Mutating a minibinder against a Limosilactobacillus DUF896 protein

The target is a DUF896 domain-containing protein from Limosilactobacillus, or possibly one domain of it: MEKENEQDKLLKRINELAKKNKAEGLTADEKKEREQLRQQYLANFRAAFRSNLEHTKFYNQEGKEVTPEKLRQAQRKSGLRKD

The starting binder is: SEEEKEEEYEKLLEEVLEDVSDYAKEVAKRLIKEGFDKLIIEIRIPLRRDGNGKPEYITITAPVKFDPNDLKDAIKKIAKSLFKLHLEAKKAAQ

The predicted pose of the binder on its target:
Amino acid sequence: MEKENEQDKLLKRINELAKKNKAEGLTADEKKEREQLRQQYLANFRAAFRSNLEHTKFYNQEGKEVTPEKLRQAQRKSGLRKD
Amino acid sequence: SEEEKEEEYEKLLEEVLEDVSDYAKEVAKRLIKEGFDKLIIEIRIPLRRDGNGKPEYITITAPVKFDPNDLKDAIKKIAKSLFKLHLEAKKAAQ
């Protein structure tokens, strides 16, 4: 697709720098860029991961929900959980 | 390459593993205390709103089998499965 989301663009650039580092090493500016990009990619991933957790439930073998209470509280704040 | 992508995934998993492990630990302890050795993880993924503005969802489930006599193993397996399931959820939501 013509449009790549921000996370895909970050990963692509990180991988380009990783390849360059293996082949010839990175300049100081490139090392700084890589660290900044990694931190942004991780922050975006954690935000998306936490958002998905608000849609995640855990069940035991008998079908009874055992979702952690801390997660249930987050789900109540987001509106997913009404109880 | 595919090897480079897999290496980056493992680094990413390690970076967020502590966050994932807190939930995995809580669930593992509860299940083992209650005498279970299996967990079912369910995630609902919003796709898009229908013509009435209501969100449409798909549901993905993943069973996780663990050793009830080894808490560290249970935490590890639950955390890995949760991480992989959320990666699948991200792809499905695209």

All structures and binding outcomes here are computed, and none has been checked by experiment.

With the starting binder as the template, what does p.Leu31Gly/p.Glu34Asp/p.Phe36Leu/p.Leu82Val do? Binder Leu31 touches target Asn60 and Val66, Glu34 grazes target Asn60, Phe36 covers target Asn60 to Glu62, and Leu82 meets target Phe49 and Phe58.

Prediction: Computed binding goes down sharply, and the model cannot place the binder reliably. Lost hydrophobic bulk is a plausible cause, though no single mutation can be blamed.

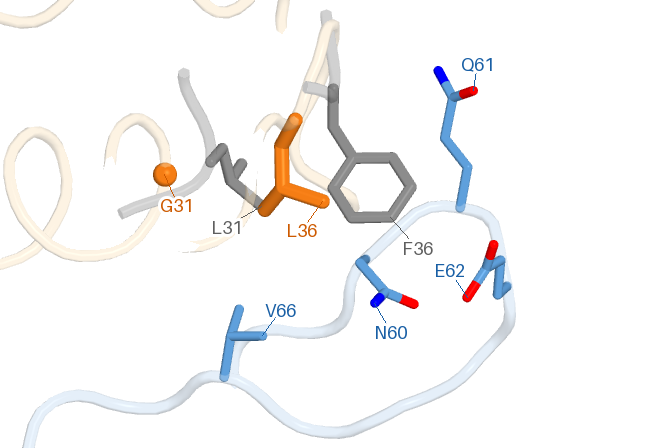
Mutations p.Phe36Leu/p.Leu31Gly, with old side chains gray, new ones orange, and target Asn60, Gln61, Glu62 and Val66 blue. These views use one predicted model apiece and draw its polar contacts as dashes; some don't hold up in repeat predictions, and the text doesn't count them.

What if p.Phe36Lys alone replaces the binder ring lying against target loop residues Asn60, Gln61 and Glu62?

Prediction: The mutation is predicted to be neutral, so the template stays. Lys36 touches target Gln61 and forms a salt bridge with Glu62, which may offset the ring's lost packing.

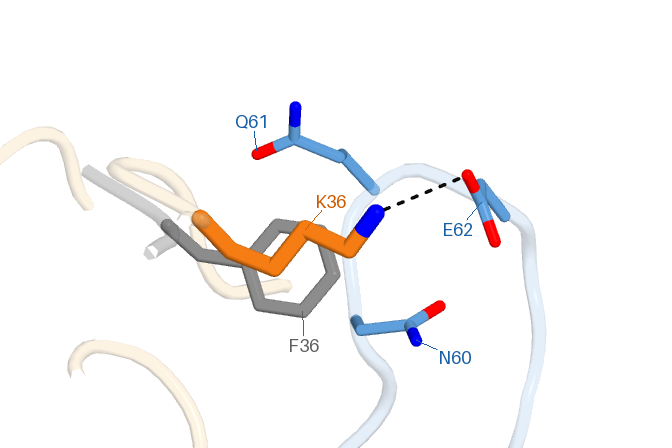
Mutation p.Phe36Lys beside target Asn60, Gln61 and Glu62.

How does p.Glu2Val/p.Glu4Leu/p.Phe36Lys/p.Arg44Ala fare? Binder Glu2 has no steady partner, Glu4 touches target Lys19, Phe36 covers the same target loop, and Arg44 pairs backbones with target His55.

Prediction: Predicted affinity increases, and this variant becomes the template. Val2 and Leu4 both meet target Leu11, Lys36 bridges to target Glu62, and Ala44 keeps the backbone pairing. Since Lys36 alone is neutral, the hydrophobic contact at the binder's N-terminus is a likely contributor, although it is not tested separately.

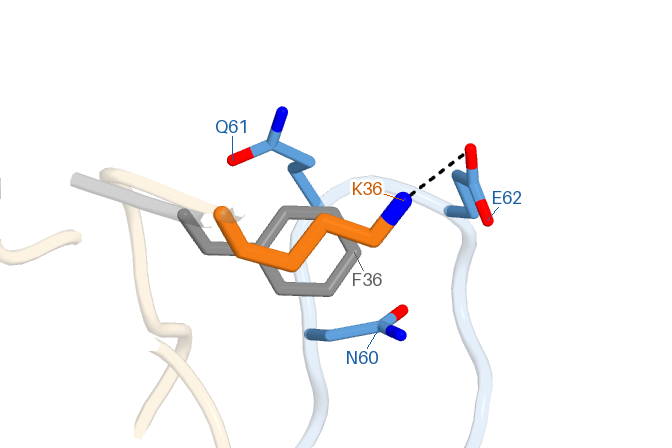
Mutation p.Phe36Lys in this variant, with target Asn60, Gln61 and Glu62.

What comes of p.Leu87Val, where a leucine in the binder's second helix touches target Phe45?

Prediction: Computed binding stays about level, and the template is kept. Val87 has no steady target contact, while binder His86 gains one with target Ala48. The leucine's contact appears dispensable.

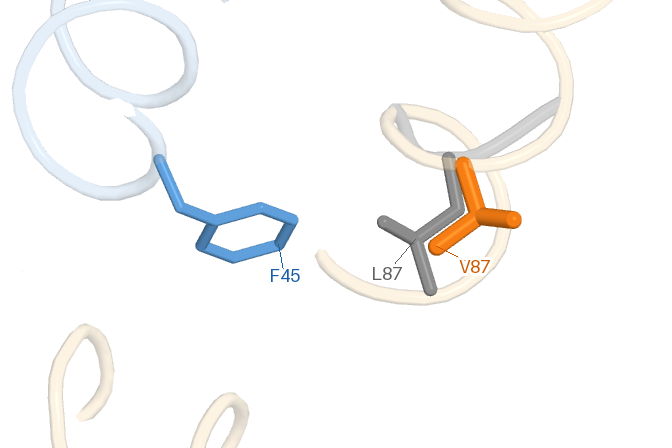
Mutation p.Leu87Val near target Phe45.

What about p.Arg30His/p.His86Gln? Binder Arg30 rests on target Val66, near the target's similarly charged Lys64 and Arg72, and binder His86 touches target Phe49 and Asn52.

Prediction: The predicted effect is neutral, and neither mutation is carried forward. His30 still meets target Val66 without the charge conflict. Gln86 touches target Phe45, Ala48 and Phe49 and hydrogen-bonds to the Phe49 backbone. The changes may each be minor, or they may cancel.

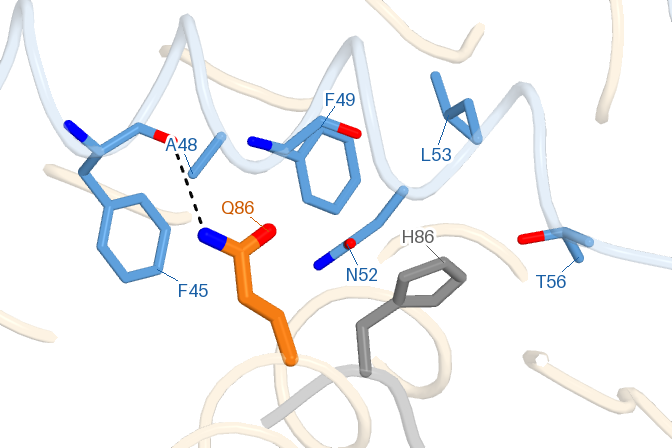
Mutation p.His86Gln among target Phe45, Ala48, Phe49 and Asn52.

What follows from p.Asp19Ile, in the binder's first helix, where the aspartate forms a salt bridge with target Arg50?

Prediction: Computed binding goes up, making this the new template. Ile19 lies against target Arg46, Phe49 and Arg50, and the binder's N-terminus gains contacts too. An aromatic ring flanked by the aliphatic stems of arginines probably suits a nonpolar side chain better than a charged one.

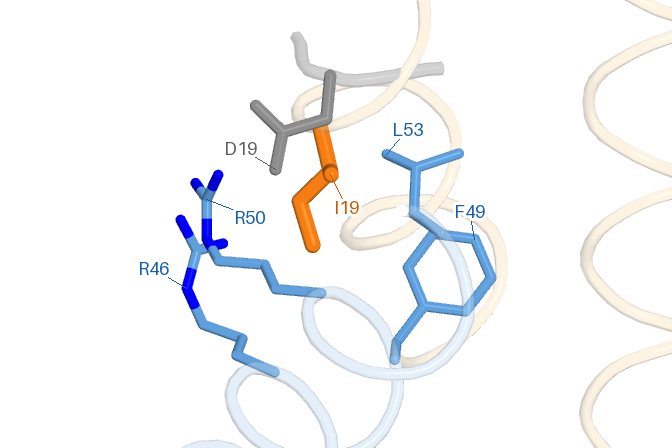
Mutation p.Asp19Ile with target Arg46, Phe49, Arg50 and Leu53.

How does the template respond to p.Leu31Gln/p.Lys36Arg? Its Leu31 sits against target Asn60 and Val66, while Lys36 touches target Gln61 and pairs with target Glu62.

Prediction: By the model, the variant is far less likely to bind, and no dependable complex emerges. Arginine preserves the positive charge, so suspicion falls mainly on the polar glutamine replacing leucine.

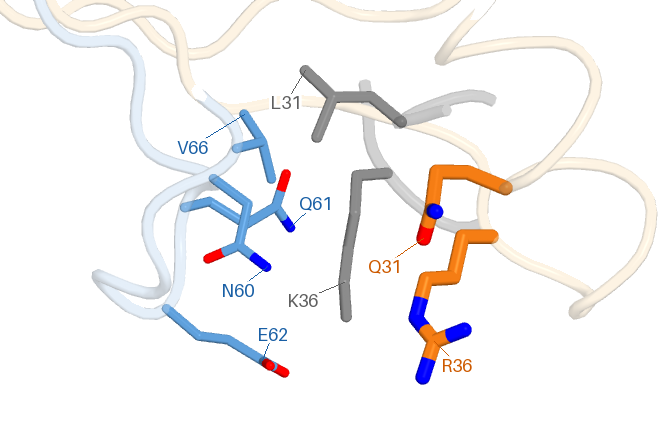
Mutations p.Lys36Arg/p.Leu31Gln laid onto the template's pose, with target Asn60, Gln61, Glu62 and Val66.

What is the effect of p.Lys11Gln/p.Leu82Phe? Binder Lys11 is near the target's like-charged Arg38, and Leu82 contacts target Phe49 and Phe58.

Prediction: Predicted affinity decreases greatly. Gln11 hydrogen-bonds to target Arg38, but binder Glu7 loses its salt bridge there. Phe82 touches target Phe49, Leu53 and Thr56 and no longer Phe58. The ring may fit this hydrophobic site poorly, though either mutation could be responsible.

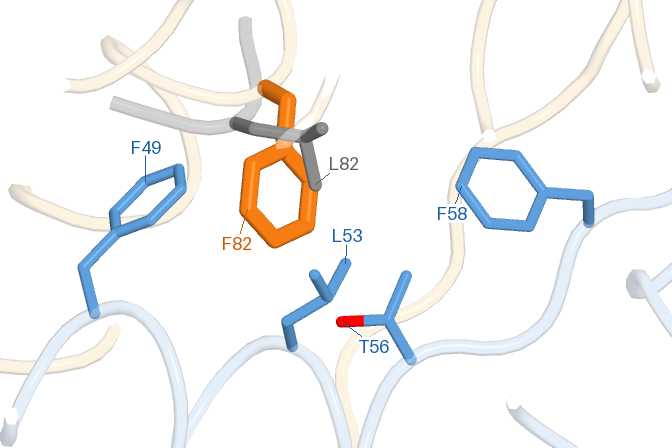
Mutation p.Leu82Phe among target Phe49, Leu53, Thr56 and Phe58.

What happens with p.Glu3Pro/p.Lys36Tyr/p.Leu39Ala/p.His86Asn? The backbone of binder Glu3 hydrogen-bonds to target Asn15, Lys36 engages target Gln61 and Glu62, and Leu39 touches target Phe58. Binder His86 meets target Phe45, Ala48 and Phe49 and hydrogen-bonds to Asn52.

Prediction: The combination is predicted to be strongly deleterious. Tyr36 covers target Asn60 to Glu62, but Pro3 has no steady partner, Ala39 only brushes target Tyr59, and Asn86 retains just target Phe49 and Asn52. Thinner packing on the target's phenylalanines and a looser binder N-terminus may both contribute.

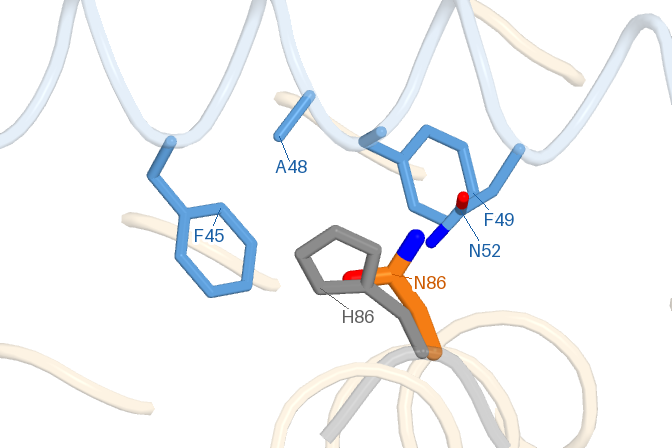
Mutation p.His86Asn with target Phe45, Ala48, Phe49 and Asn52.

And p.Glu7Lys/p.Glu8Lys/p.Asp37Glu/p.Glu42Val? Binder Glu7 and Glu8 form salt bridges with target Arg38, and Glu8 also touches target Ile14. Binder Asp37 bonds through its backbone to target Gln61, while Glu42 pairs backbones with target Lys57 and hydrogen-bonds to target Tyr59.

Prediction: The predicted effect is strongly negative, and the binder shifts position. Glu37 and Val42 keep their backbone bonds, although the hydrogen bond to target Tyr59 goes. Lys7 loses steady contact, and Lys8, now touching target Leu42, puts positive charge beside target Arg38. The charge reversals are the likeliest cause.

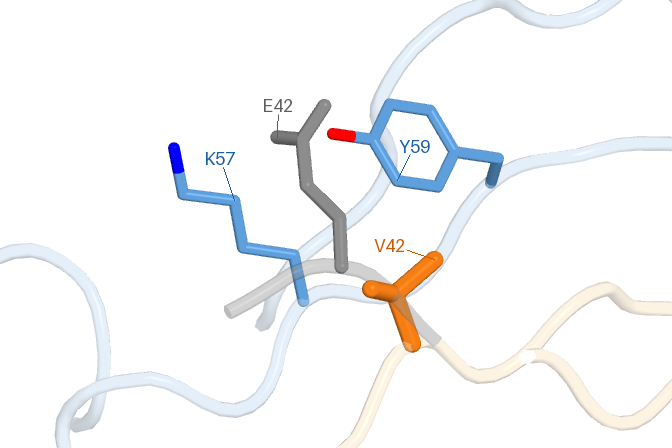
Mutation p.Glu42Val beside target Lys57 and Tyr59.

What does p.Leu31Phe do by itself, where the binder's first helix meets target Asn60 and Val66?

Prediction: Computed binding goes down steeply. Phe31 touches the same partners, but binder Lys36 loses its packing against target Gln61, and binder Lys38 its backbone bond to that residue. The larger ring may disturb the fit of the target loop. Together with the glycine and glutamine variants, this suggests that leucine's size and shape matter as well as its hydrophobicity.

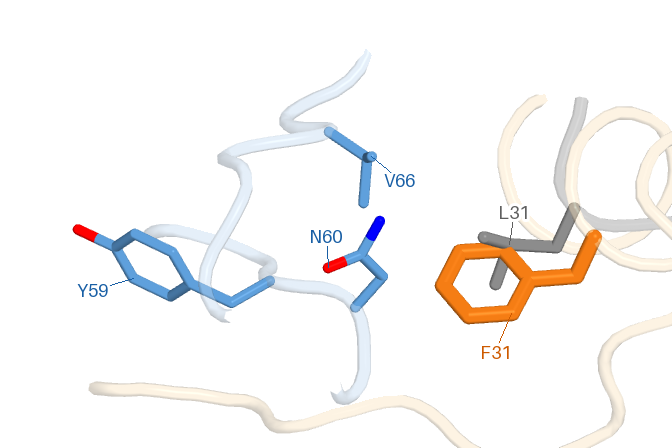
Mutation p.Leu31Phe with target Tyr59, Asn60 and Val66.

Where does p.Glu26Arg/p.Phe83Asn lead? Binder Glu26 rests against target Pro68, and Phe83 against target Phe45.

Prediction: There is a large decrease in predicted affinity. Arg26 still meets target Pro68 but also presses on the target's positive Lys70, and Asn83 has no lasting target contact. Charge repulsion and lost aromatic packing are both plausible reasons.

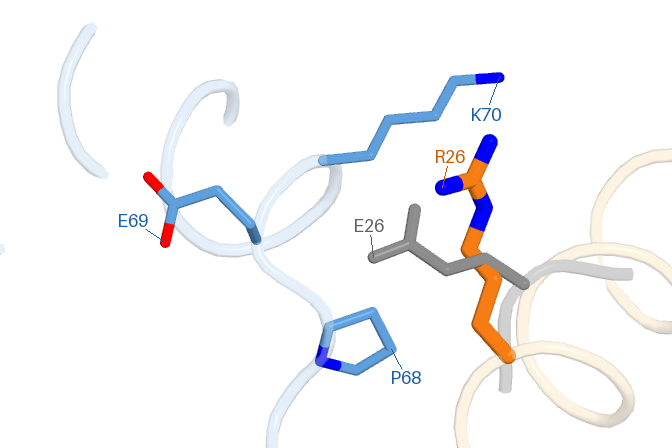
Mutation p.Glu26Arg near target Pro68, Glu69 and Lys70.

How does p.Lys36Asn/p.Leu82Pro compare with the template, whose Lys36 engages target Gln61 and Glu62 and whose Leu82 touches target Phe49 and Phe58?

Prediction: The model makes this variant much less likely to bind. Asn36 trades the salt bridge for a hydrogen bond to the backbone of target Gln61, and Pro82 reaches only target Thr56. Proline gives up the aromatic partners and may distort the binder's second helix, making it the stronger suspect.

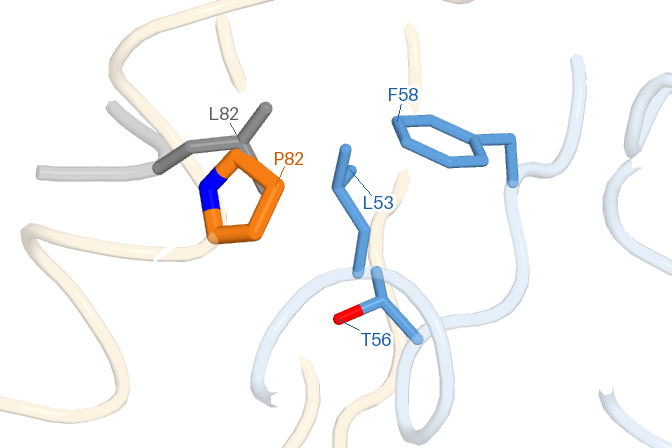
Mutation p.Leu82Pro, with the old binder laid onto the new pose, near target Leu53, Thr56 and Phe58.

What of p.Glu42Ser? This binder glutamate pairs backbones with target Lys57, and both touches and hydrogen-bonds to target Tyr59.

Prediction: Predicted affinity is essentially unchanged, and the template stands. Ser42 keeps the backbone pairing and still touches target Tyr59, without that hydrogen bond. The binder's strand seems to rely mostly on its backbone here.

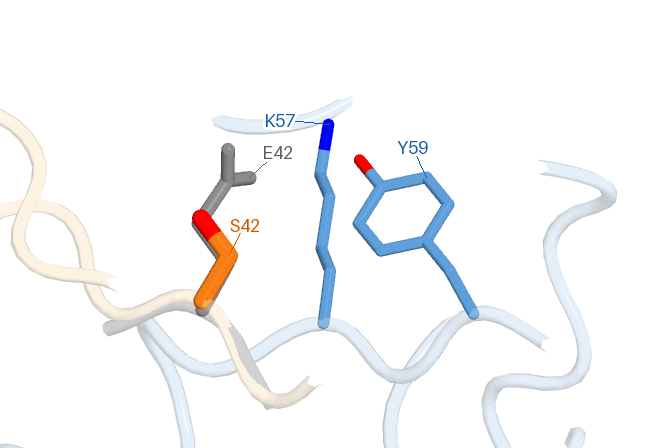
Mutation p.Glu42Ser beside target Lys57 and Tyr59.

What results from p.Lys5Arg, where a lysine in the binder's N-terminal loop touches target Asn15?

Prediction: The swap is predicted to be neutral and is not kept. Arg5 reaches target Ala18 as well as Asn15, but the extra contact apparently adds little.

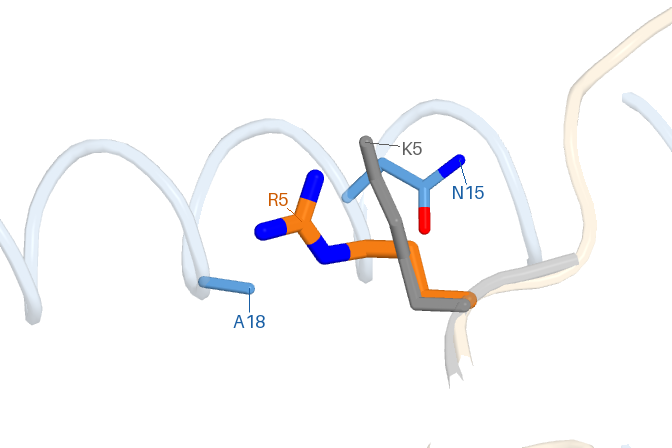
Mutation p.Lys5Arg with target Asn15 and Ala18.

How does p.Glu15Ala/p.Val20Ala fare? Binder Glu15 lies against target Leu42, Phe45 and Arg46, with a salt bridge to the arginine, and Val20 touches target Phe49 and Leu53.

Prediction: The pair is predicted to be beneficial and joins the template. Ala15 retains target Phe45 and Arg46, and Ala20 retains target Phe49. The contacts do not explain the gain, though alanine's preference for helices might contribute.

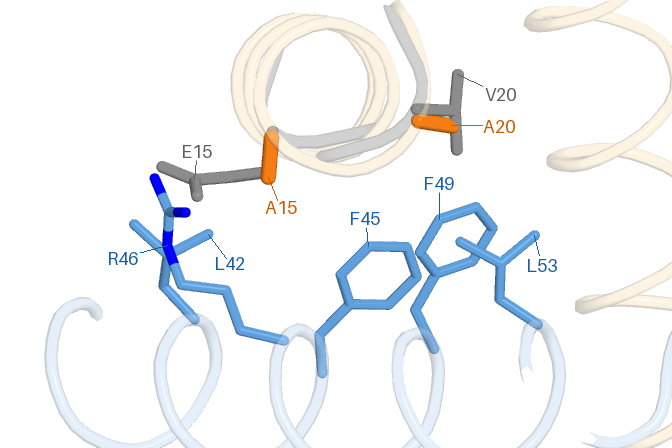
Mutations p.Glu15Ala/p.Val20Ala with target Leu42, Phe45, Arg46, Phe49 and Leu53.

The best design overall carries p.Glu2Val/p.Glu4Leu/p.Glu15Ala/p.Asp19Ile/p.Val20Ala/p.Phe36Lys/p.Arg44Ala. Its computed binding is far above that of the start, and its interface is modelled with confidence. Its sequence is: SVELKEEEYEKLLEAVLEIASDYAKEVAKRLIKEGKDKLIIEIAIPLRRDGNGKPEYITITAPVKFDPNDLKDAIKKIAKSLFKLHLEAKKAAQ

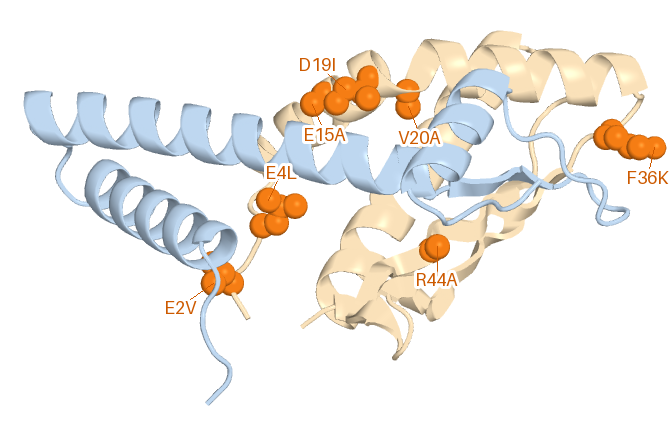
The whole final complex, with the target pale blue, the binder pale orange, and side chains that differ from the start as orange spheres.

What does this target want from a binder? The predictions favor nonpolar cover over target Phe45, Phe49, Leu53 and Phe58, supplied by binder residues including Val16, Ile19, Tyr23, Leu39, Leu82 and Phe83. The clearest evidence, from single mutations, supports isoleucine over aspartate at binder position 19 and leucine over phenylalanine at 31, beside target Val66. Hydrophobic residues at binder positions 2 and 4, against target Leu11, and alanines at 15 and 20 are favored only as parts of combinations.

The modelled interface also pairs the backbone of binder residues 40, 42 and 44 with target Tyr59, Lys57 and His55, and sets acidic binder residues 7 and 8 against target Arg38. Binder positions 5, 36, 42 and 87 each tolerate the one replacement tried alone. The predictions argue against replacing binder Leu31 and, on the less certain evidence of combined mutations, against changing Leu82, shrinking Leu39 or Phe83, or placing positive charge beside target Arg38 or Lys70.